# Editing a nanobody against an MBL fold metallo-hydrolase

The target is an MBL fold metallo-hydrolase from Thermoplasmata: MFFYHCSCFIEIFNLILYFVCHGDDNINKEKNFTIVEVKRFLGFAFESNVYLIKADKIAIIDTGTGFYSDSLIKEIGTENIDYIILTHEHFDHCGGVKALKEISNAKVMAHKNASETLEKGLDWSASLFNAVQPKISIDRKLDDSDTIDLGNVILKVIYTPGHSKGSMCLYDEGSKSLFSGDTIFAYGGLGRTDFFGGNREELKKSVRKLASLQVNNLYPGHGEFILNNGQSHIEMALKNLYWL

The binder starts as this nanobody, numbered sequentially along its chain: QVQLQESGGGLVQAGGSLRLSCTTSGFTSSTLAISWFRQAPGEEREFVGAIALASGVTYYADSVKGRFTISRDNAKNTFYLQMNSLKTEDTAVYYCAAMGSLGRGDPPRGSTDYWGQGTQVTVSS

Modelled complex:
Amino acid sequence: MFFYHCSCFIEIFNLILYFVCHGDDNINKEKNFTIVEVKRFLGFAFESNVYLIKADKIAIIDTGTGFYSDSLIKEIGTENIDYIILTHEHFDHCGGVKALKEISNAKVMAHKNASETLEKGLDWSASLFNAVQPKISIDRKLDDSDTIDLGNVILKVIYTPGHSKGSMCLYDEGSKSLFSGDTIFAYGGLGRTDFFGGNREELKKSVRKLASLQVNNLYPGHGEFILNNGQSHIEMALKNLYWL
Amino acid sequence: QVQLQESGGGLVQAGGSLRLSCTTSGFTSSTLAISWFRQAPGEEREFVGAIALASGVTYYADSVKGRFTISRDNAKNTFYLQMNSLKTEDTAVYYCAAMGSLGRGDPPRGSTDYWGQGTQVTVSS
């Protein structure tokens, strides 16, 4: 395992970023949990986090903007990527799909309510990055409660609209890990709802839905992830709903 | 620290024009956009439009598209909302905001959004 070889490379637009290389440390070694190796590639400022799940099948959750895809691909190495799973339709999460598909035969998955926007390239958020949203073919359009089978890991889709119409989370019951996209962040952070596709009341319902889960590990779309104490951060988010 | 101050509000006849100013300071590389919002009495705050700082691209709510224009004067660190063909339903307190996150929103901890104090626009018939 290799904590010190995750790159942090500082450039202009500086992908620092600390790629937190979770050798075995992000994988629960206890007999009640499935061992999963999760790597986060931390996005610079506005980029999404990218999570690599090394199970029997290999999945990537979100892709950043694509501006730093060469660096992301170098950090992934020679892994054969089976799936690209998008938590929602915003450019800072889907912009790297093209580059990853060029080096792999990965199937792209997203919630059905994100899929029209992704396939037609309709999301305006790319303009915040002086970019045009790419058209992305979606190989599997997911619904709430669907599962994605990675062999020794099963991800459950949880539809969580509010930040966007197509927002979803992915939950691994084996490790009690929640990949929350932009619905919940560390320290009680919440997805914004004041842009197009946002809906404040749907976000509140979605956060209440997530609060019923047991969550050890919280893997958000931006910022810090939380190990072994994710539940308390979701409870903070639940309390913060009063301020919406 | 990002600071914003709106000015230029006032009373205007329907069909008239008004230009609001948002004087800004303290932007960082993490500031994505300047946005305008408005809030009429008893209503929730409504998005009006935004300008992306990196690209200069503007975007507008359907209710104001074609009538309102956002522009920027970098020398004065000021953003403008030009409001033409005003209607009585445009009456509201108008806010400018600096938006520091596409993902994180209004809830307090971790938010990087900063808001002005607002300026009143009243459109009389």
């Amino acid at each position: 395992m290799f904590f010190y070889h995750c790159s942090c490379f500082i450039e202009i637009f500086n992908l620092i970023l600390y790629f937190v290389c979770h050798g075995d440390d992000n994988i629960n070694k206890e007999k009640n949990f499935t061992i999963v190796e999760v790597k986060r590639f931390l996005g610079f400022a506005f980029e999404s986090n990218v999570y690599l799940i090394k199970a029997d099948k290999i999945a990537i959750i979100d892709t950043g903007t694509g501006f730093y895809s060469d660096s992301l691909i170098k950090e992934i190495g020679t892994e054969n990527i089976d799936y690209i799973i998008l938590t929602h339709e915003h450019f800072d999460h889907c912009g790297g799909v093209k580059a990853l598909k060029e080096i792999s035969n990965a199937k792209v998955m997203a919630h059905k309510n994100a899929s029209e926007t992704l396939e037609k390239g309709l999301d305006w958020s790319a303009s915040l990055f002086n970019a045009v949203q790419p058209k992305i073919s979606i190989d599997r359009k997911l619904d709430d409660s669907d599962t994605i089978d990675l062999g020794n890991v099963i991800l459950k889709v949880i539809y969580t609209p509010g930040h966007s119409k197509g927002s979803m989370c992915l939950y691994d019951e084996g490790s009690k890990s929640l990949f929350s996209g932009d619905t919940i962040f560390a320290y009680g952070g919440l997805g914004r709802t004041d842009f197009f596709g946002g809906n404040r009341e749907e976000l509140k319902k979605s956060v209440r839905k997530l609060a019923s889960l047991q969550v050890n590990n919280l893997y958000p779309g931006h910022g810090e992830f939380i190990l072994n104490n994710g539940q308390s951060h979701i409870e903070m988010a639940l309390k913060n709903l009063y301020w919406l | 620290q990002v600071q914003l101050q709106e000015s230029g509000g006032g009373l205007v006849q329907a069909g008239g024009s008004l230009r609001l100013s948002c004087t800004t300071s303290g932007f960082t590389s993490s500031t994505l956009a300047i946005s305008w919002f408005r809030q009429a009495p008893g209503e929730e705050r409504e998005f009006v439009g935004a300008i992306a700082l990196a690209s200069g691209v503007t975007y507008y709510a359907d209710s104001v598209k074609g009538r309102f224009t956002i522009s920027r004067d970098n020398a004065k660190n000021t953003f403008y909302l030009q409001m033409n063909s005003l209607k009585t339903e445009d009456t509201a307190v108008y806010y400018c905001a600096a938006m520091g996150s596409l993902g994180r929103g209004d809830p307090p901890r971790g938010s990087t959004d900063y808001w002005g104090q607002g300026t009143q626009v009243t459109v009389s018939s």

All structures and effects on binding described here are computed predictions, not measurements.

## Ala52Leu

What happens when Ala52, in the binder's CDR2, becomes leucine? Predicted affinity falls. The alanine rests against the target's Leu128, whereas the leucine variant cannot be placed reliably on the target. The larger side chain may lack room, though there are no dependable contacts to confirm it. The starting design remains the template, the best design so far, on which each edit is made.

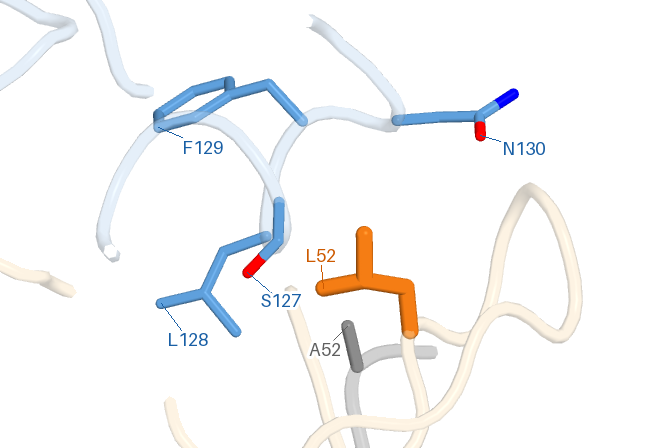
Ala52Leu is shown with the old side chain in gray, the new one in orange, and the target's Ser127, Leu128, Phe129 and Asn130 in blue. Only one of the repeated predictions is pictured each time, with dashes for its possible hydrogen bonds; the description keeps to bonds found in a majority of the models.

## Ser29Thr

Does adding a methyl group in CDR1, through Ser29Thr, make a difference? The modelled interaction stays about the same. Either residue only grazes the target's Phe46. Elsewhere, binder Leu102 gains contact with target His90, and binder Gly105 loses its backbone hydrogen bond to target Leu190. The edit is not kept.

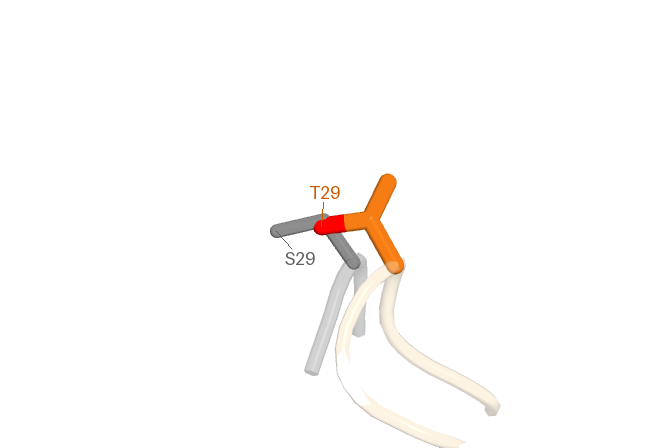
Ser29Thr is shown with no target residue close enough to draw.

## Ala52Trp

How does the binder respond to an indole ring in CDR2, with Ala52Trp? It is predicted to bind more weakly. Alanine's contact with target Leu128 gives way to a complex too uncertain to interpret. As with leucine, crowding is a plausible cause, and Ala52 stays.

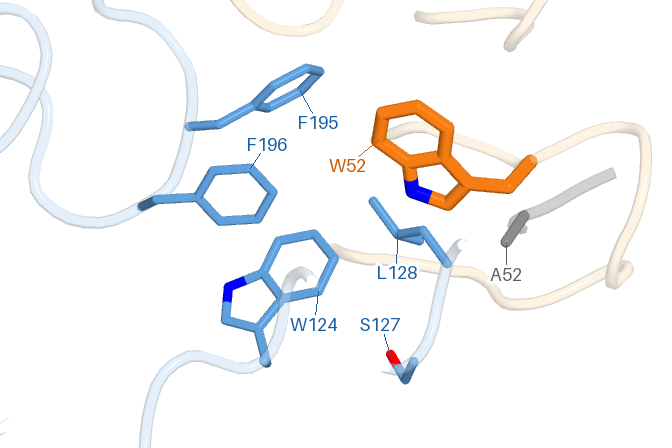
Ala52Trp is shown with the target's Trp124, Ser127, Leu128, Phe195 and Phe196.

## Val57Ile

What does Val57Ile, a slightly longer hydrophobic side chain in CDR2, do? Predicted affinity is essentially unchanged. Isoleucine lies against the target's Ser127 just as valine does. The binder's Ala50, Leu102 and Pro108 pick up contacts with the target's Trp124, His90 and Asn240, respectively, so additional contacts need not mean a better prediction. The template keeps its valine.

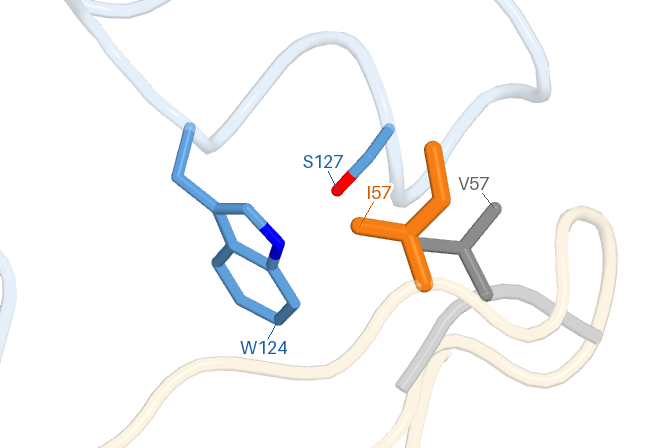
Val57Ile is shown beside the target's Trp124 and Ser127.

## Ser29Asn

Does an amide in CDR1, from Ser29Asn, change the picture? The design is predicted to bind about as tightly as the template. Asparagine, like serine and threonine, hardly reaches the target's Phe46, which suggests that this position is too peripheral for such modest changes to matter. Ser29 is retained.

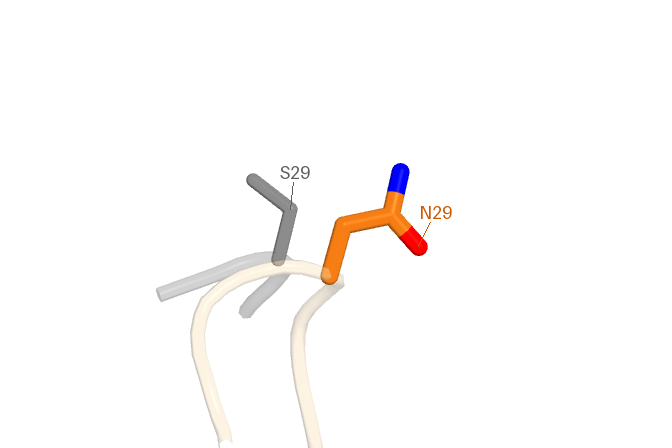
Ser29Asn appears without target residues, as none lies near enough.

## Ala52Tyr

What follows when Ala52Tyr puts a ring with a polar tip into CDR2? The modelled interaction gets weaker. Where alanine touches target Leu128, tyrosine yields no trustworthy arrangement of the complex. Leucine, tryptophan and tyrosine differ in chemistry but are all much larger than alanine, so size is the likeliest shared problem. The edit is dropped.

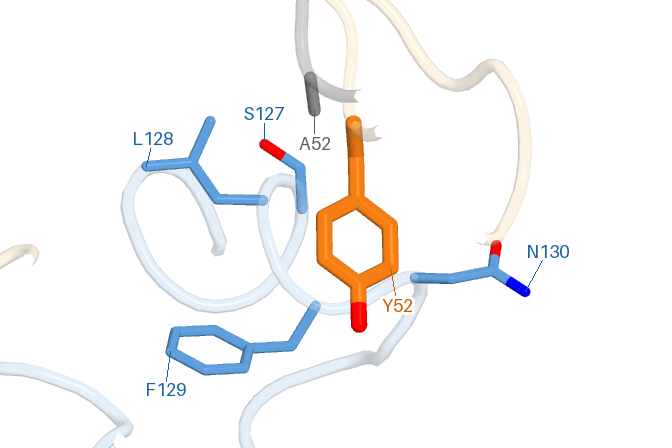
Ala52Tyr is shown with the target's Ser127, Leu128, Phe129 and Asn130.

## Ser101Ala

What is the effect of removing a hydroxyl from CDR3 with Ser101Ala? Predicted affinity holds steady. This residue hydrogen-bonds to the target's Arg192 through its backbone, and alanine does the same, so the hydroxyl appears dispensable. A backbone contact can survive an edit as long as the loop keeps its shape. The template is unchanged.

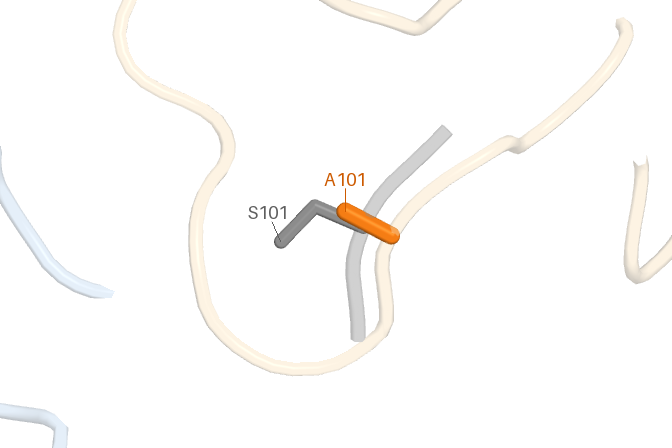
Ser101Ala is shown in close-up, with no target residue near enough to be drawn.

## Ser55Ala

And what of the same change in CDR2, Ser55Ala? The modelled interaction is about as strong as before. Serine hydrogen-bonds to the backbone of target Ser127 and touches target Asn130, while alanine simply leans on Ser127. The lost bond may be worth little, since water can satisfy exposed polar groups, or the new contact may offset it. Ser55 stays.

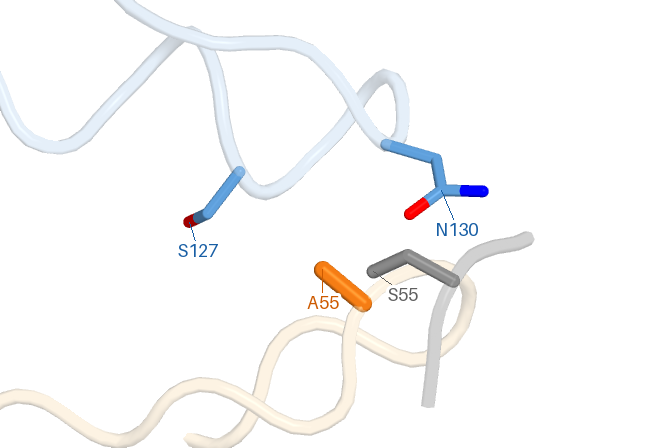
Ser55Ala is shown next to the target's Ser127 and Asn130.

## Val57Ser

How does the design fare when Val57Ser makes this CDR2 position small and polar? It is predicted to bind far more tightly. Valine only rests against the target's Ser127, but serine forms hydrogen bonds with both Ser127 and Trp124 of that target helix. The binder's Ala50 and Ala52 also settle against Trp124, and its Leu102 meets target His90.

The Ala50 and Leu102 contacts also appear with isoleucine, to no benefit. The likelier explanation is therefore the new hydrogen bonding, perhaps helped by a smaller side chain letting CDR2 fit the helix more closely. The Val57Ser design becomes the template.

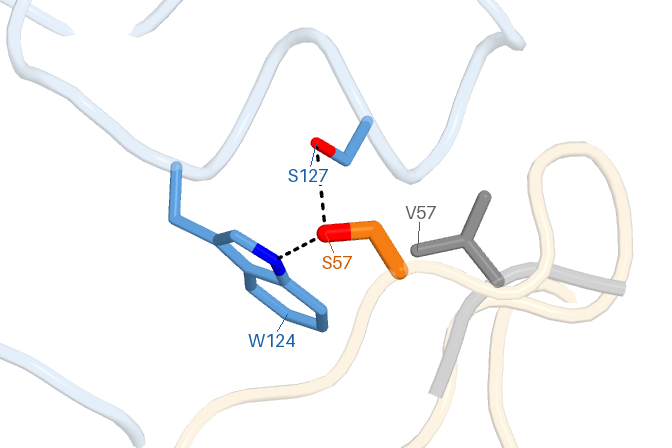
Val57Ser is shown with the target's Trp124 and Ser127.

## Ala52Pro

What does Ala52Pro, which brings a compact ring into CDR2, do to this template? Predicted affinity falls sharply. Alanine now touches the target's Trp124, Ser127 and Leu128, and proline keeps only the latter two. Binder Ala50 also parts from Trp124, and binder Ser57 loses its hydrogen bonds to Trp124 and Ser127.

Proline adds some bulk, restricts the backbone and lacks an amide hydrogen, so it probably distorts the fit of the loop. Together with the larger replacements, it suggests a site closely matched to alanine, which is kept.

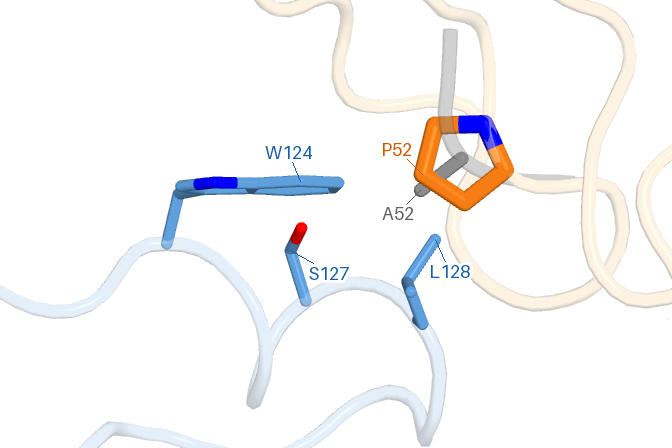
Ala52Pro is shown alongside the target's Trp124, Ser127 and Leu128.

## Leu102Ser

What comes of exchanging a hydrophobic CDR3 residue for a small polar one, in Leu102Ser? The modelled interaction gets much weaker. Leucine nestles among the target's His90, Leu128, Phe195 and Phe196, whereas serine only brushes the target's Asp92, Leu128, His163 and Arg192. This largely nonpolar pocket seems to need a side chain that fills it, and serine forms no hydrogen bond in compensation. Leu102 remains.

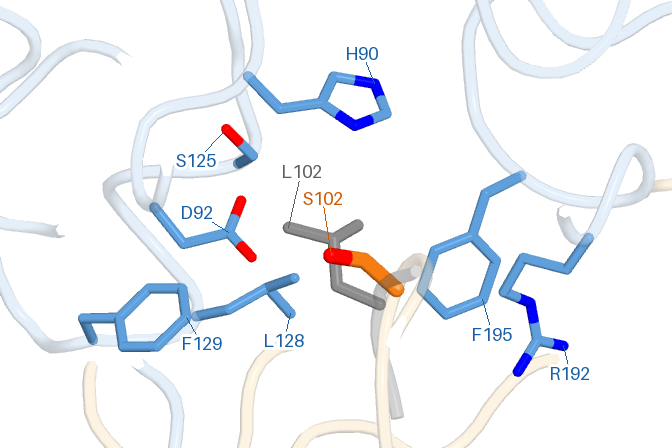
Leu102Ser is shown among target residues including His90, Asp92, Leu128, Phe129, Arg192 and Phe195.

## Gly105Val

What happens when Gly105Val gives a CDR3 glycine a branched side chain? Predicted affinity rises. The backbone hydrogen bond to the target's Leu190 persists, and valine adds packing against that leucine and target Arg192. Nearby, binder Arg104 gains a hydrogen bond to the backbone of target Ala186, and the backbone of binder Pro107 gains one to target Asn240.

Valine plausibly covers surface that glycine leaves bare, and its lower flexibility may steady the loop. The edit joins Val57Ser in the template.

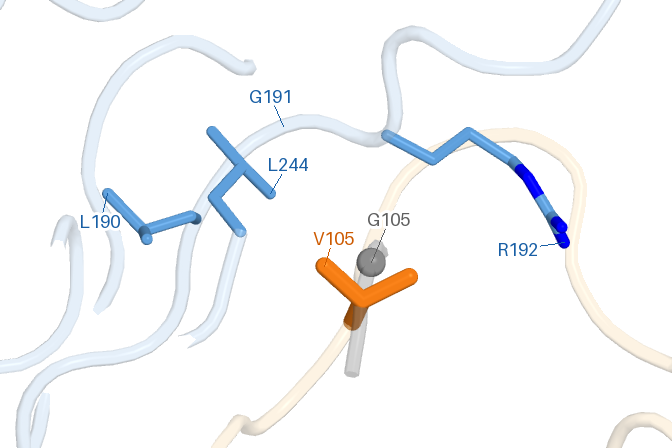
Gly105Val is shown with the target's Leu190, Gly191, Arg192 and Leu244.

## Arg104Phe

How does the neighbouring CDR3 position respond to Arg104Phe, which trades a charge for an aromatic ring? The design is predicted to bind far more weakly. Phenylalanine preserves the contact with target Phe185 and adds one with target His222, but it cannot make arginine's hydrogen bond to the backbone of target Ala186. Binder Val105 also stops packing against target Leu190, and binder Pro107 loses its bond to target Asn240.

Arginine's long chain and polar tip may help seat this whole stretch of the loop, so that a ring is a poor substitute. The template keeps Arg104.

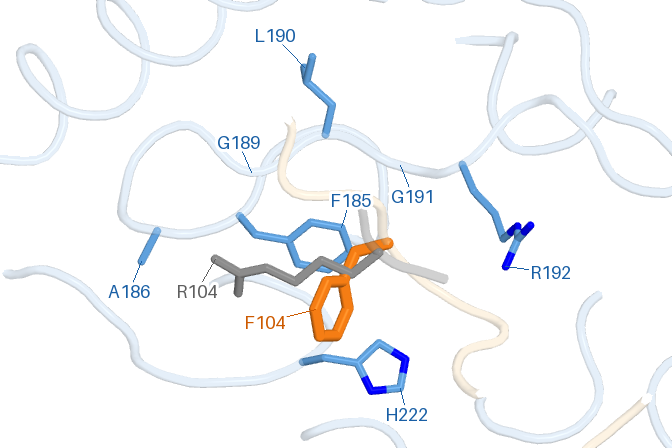
Arg104Phe is shown with target residues including Phe185, Ala186, Leu190 and His222.

## Ala50Ile

What does a larger hydrophobic residue at the start of CDR2 do, in Ala50Ile? The modelled interaction gets weaker. Isoleucine retains alanine's contact with target Trp124 and also reaches target Phe195, but binder Ser57 no longer hydrogen-bonds to the target's Trp124 and Ser127. The extra bulk may shift CDR2 against the helix, costing more than the new contact supplies. Those same bonds vanish with Ala52Pro, which supports their importance. The edit is set aside.

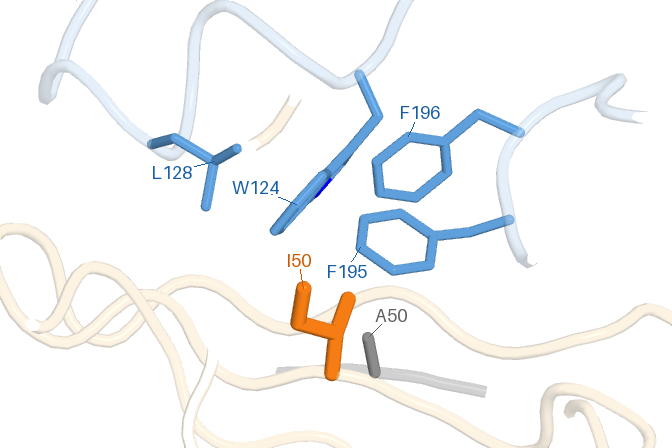
Ala50Ile is shown with the target's Trp124, Leu128, Phe195 and Phe196.

## Ser35Arg

What results when Ser35Arg places a positive charge at the end of CDR1? Predicted affinity falls steeply. Serine makes only glancing contact with the target's Phe195. Arginine forms a salt bridge with target Asp194 and hydrogen-bonds to its backbone, but also comes close to the positive charge of target Arg192. Meanwhile, binder Phe47 loses contact with target Phe195, and the backbone of binder Thr58 loses a hydrogen bond to target Trp124.

Repulsion and added bulk probably outweigh the salt bridge, even though binder Glu44 no longer sits near the like charge of target Glu201. Ser35 is retained.

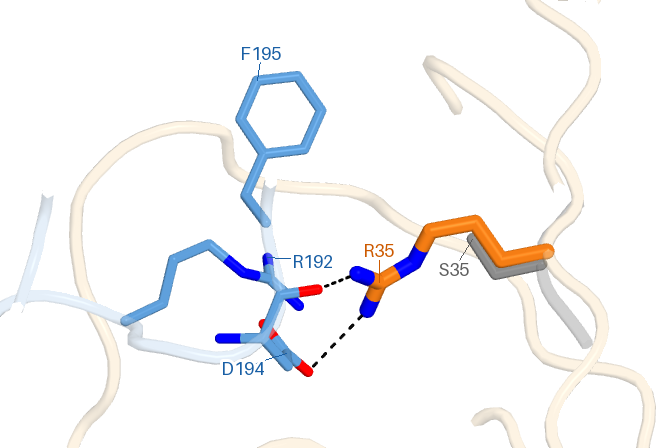
Ser35Arg is shown with the target's Arg192, Asp194 and Phe195.

## Val57Ser/Gly105Val

The best design overall carries Val57Ser/Gly105Val: QVQLQESGGGLVQAGGSLRLSCTTSGFTSSTLAISWFRQAPGEEREFVGAIALASGSTYYADSVKGRFTISRDNAKNTFYLQMNSLKTEDTAVYYCAAMGSLGRVDPPRGSTDYWGQGTQVTVSS

It is predicted to bind far more tightly than the starting nanobody, although confidence in its modelled interface is only moderate.

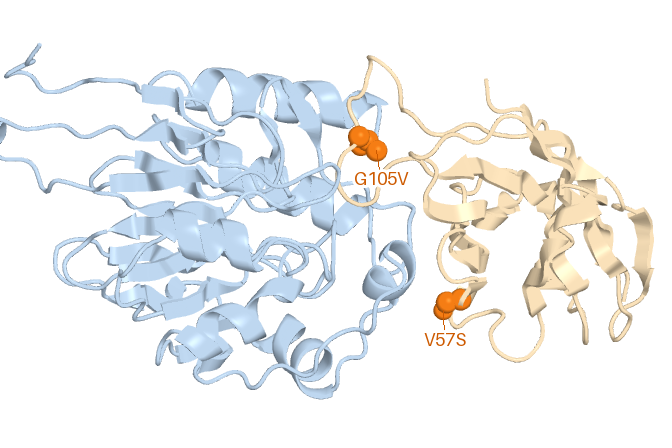
The final complex is shown with the target in pale blue, the binder in pale orange, and the Val57Ser/Gly105Val side chains as orange spheres.

## What this target wants from a binder

Against the target helix bearing Trp124, Ser127 and Leu128, the predictions favor small CDR2 side chains: a hydrogen-bonding serine at binder position 57, with alanines at 50 and 52. In CDR3, they favor hydrophobic Leu102 in the pocket lined by the target's His90, Leu128, Phe195 and Phe196. They also favor binder Arg104 bonding to the backbone of target Ala186, and binder Val105 covering the target's Leu190 and Arg192. Binder positions 29, 55 and 101 tolerate the modest changes tried but gain nothing from them.

The changes to avoid, by these predictions, are added bulk at binder positions 50 and 52, proline at 52, a small polar residue at 102, phenylalanine at 104, and arginine at 35, beside the target's Arg192. New contacts seem to help most when they leave the surrounding hydrogen bonds and packing intact.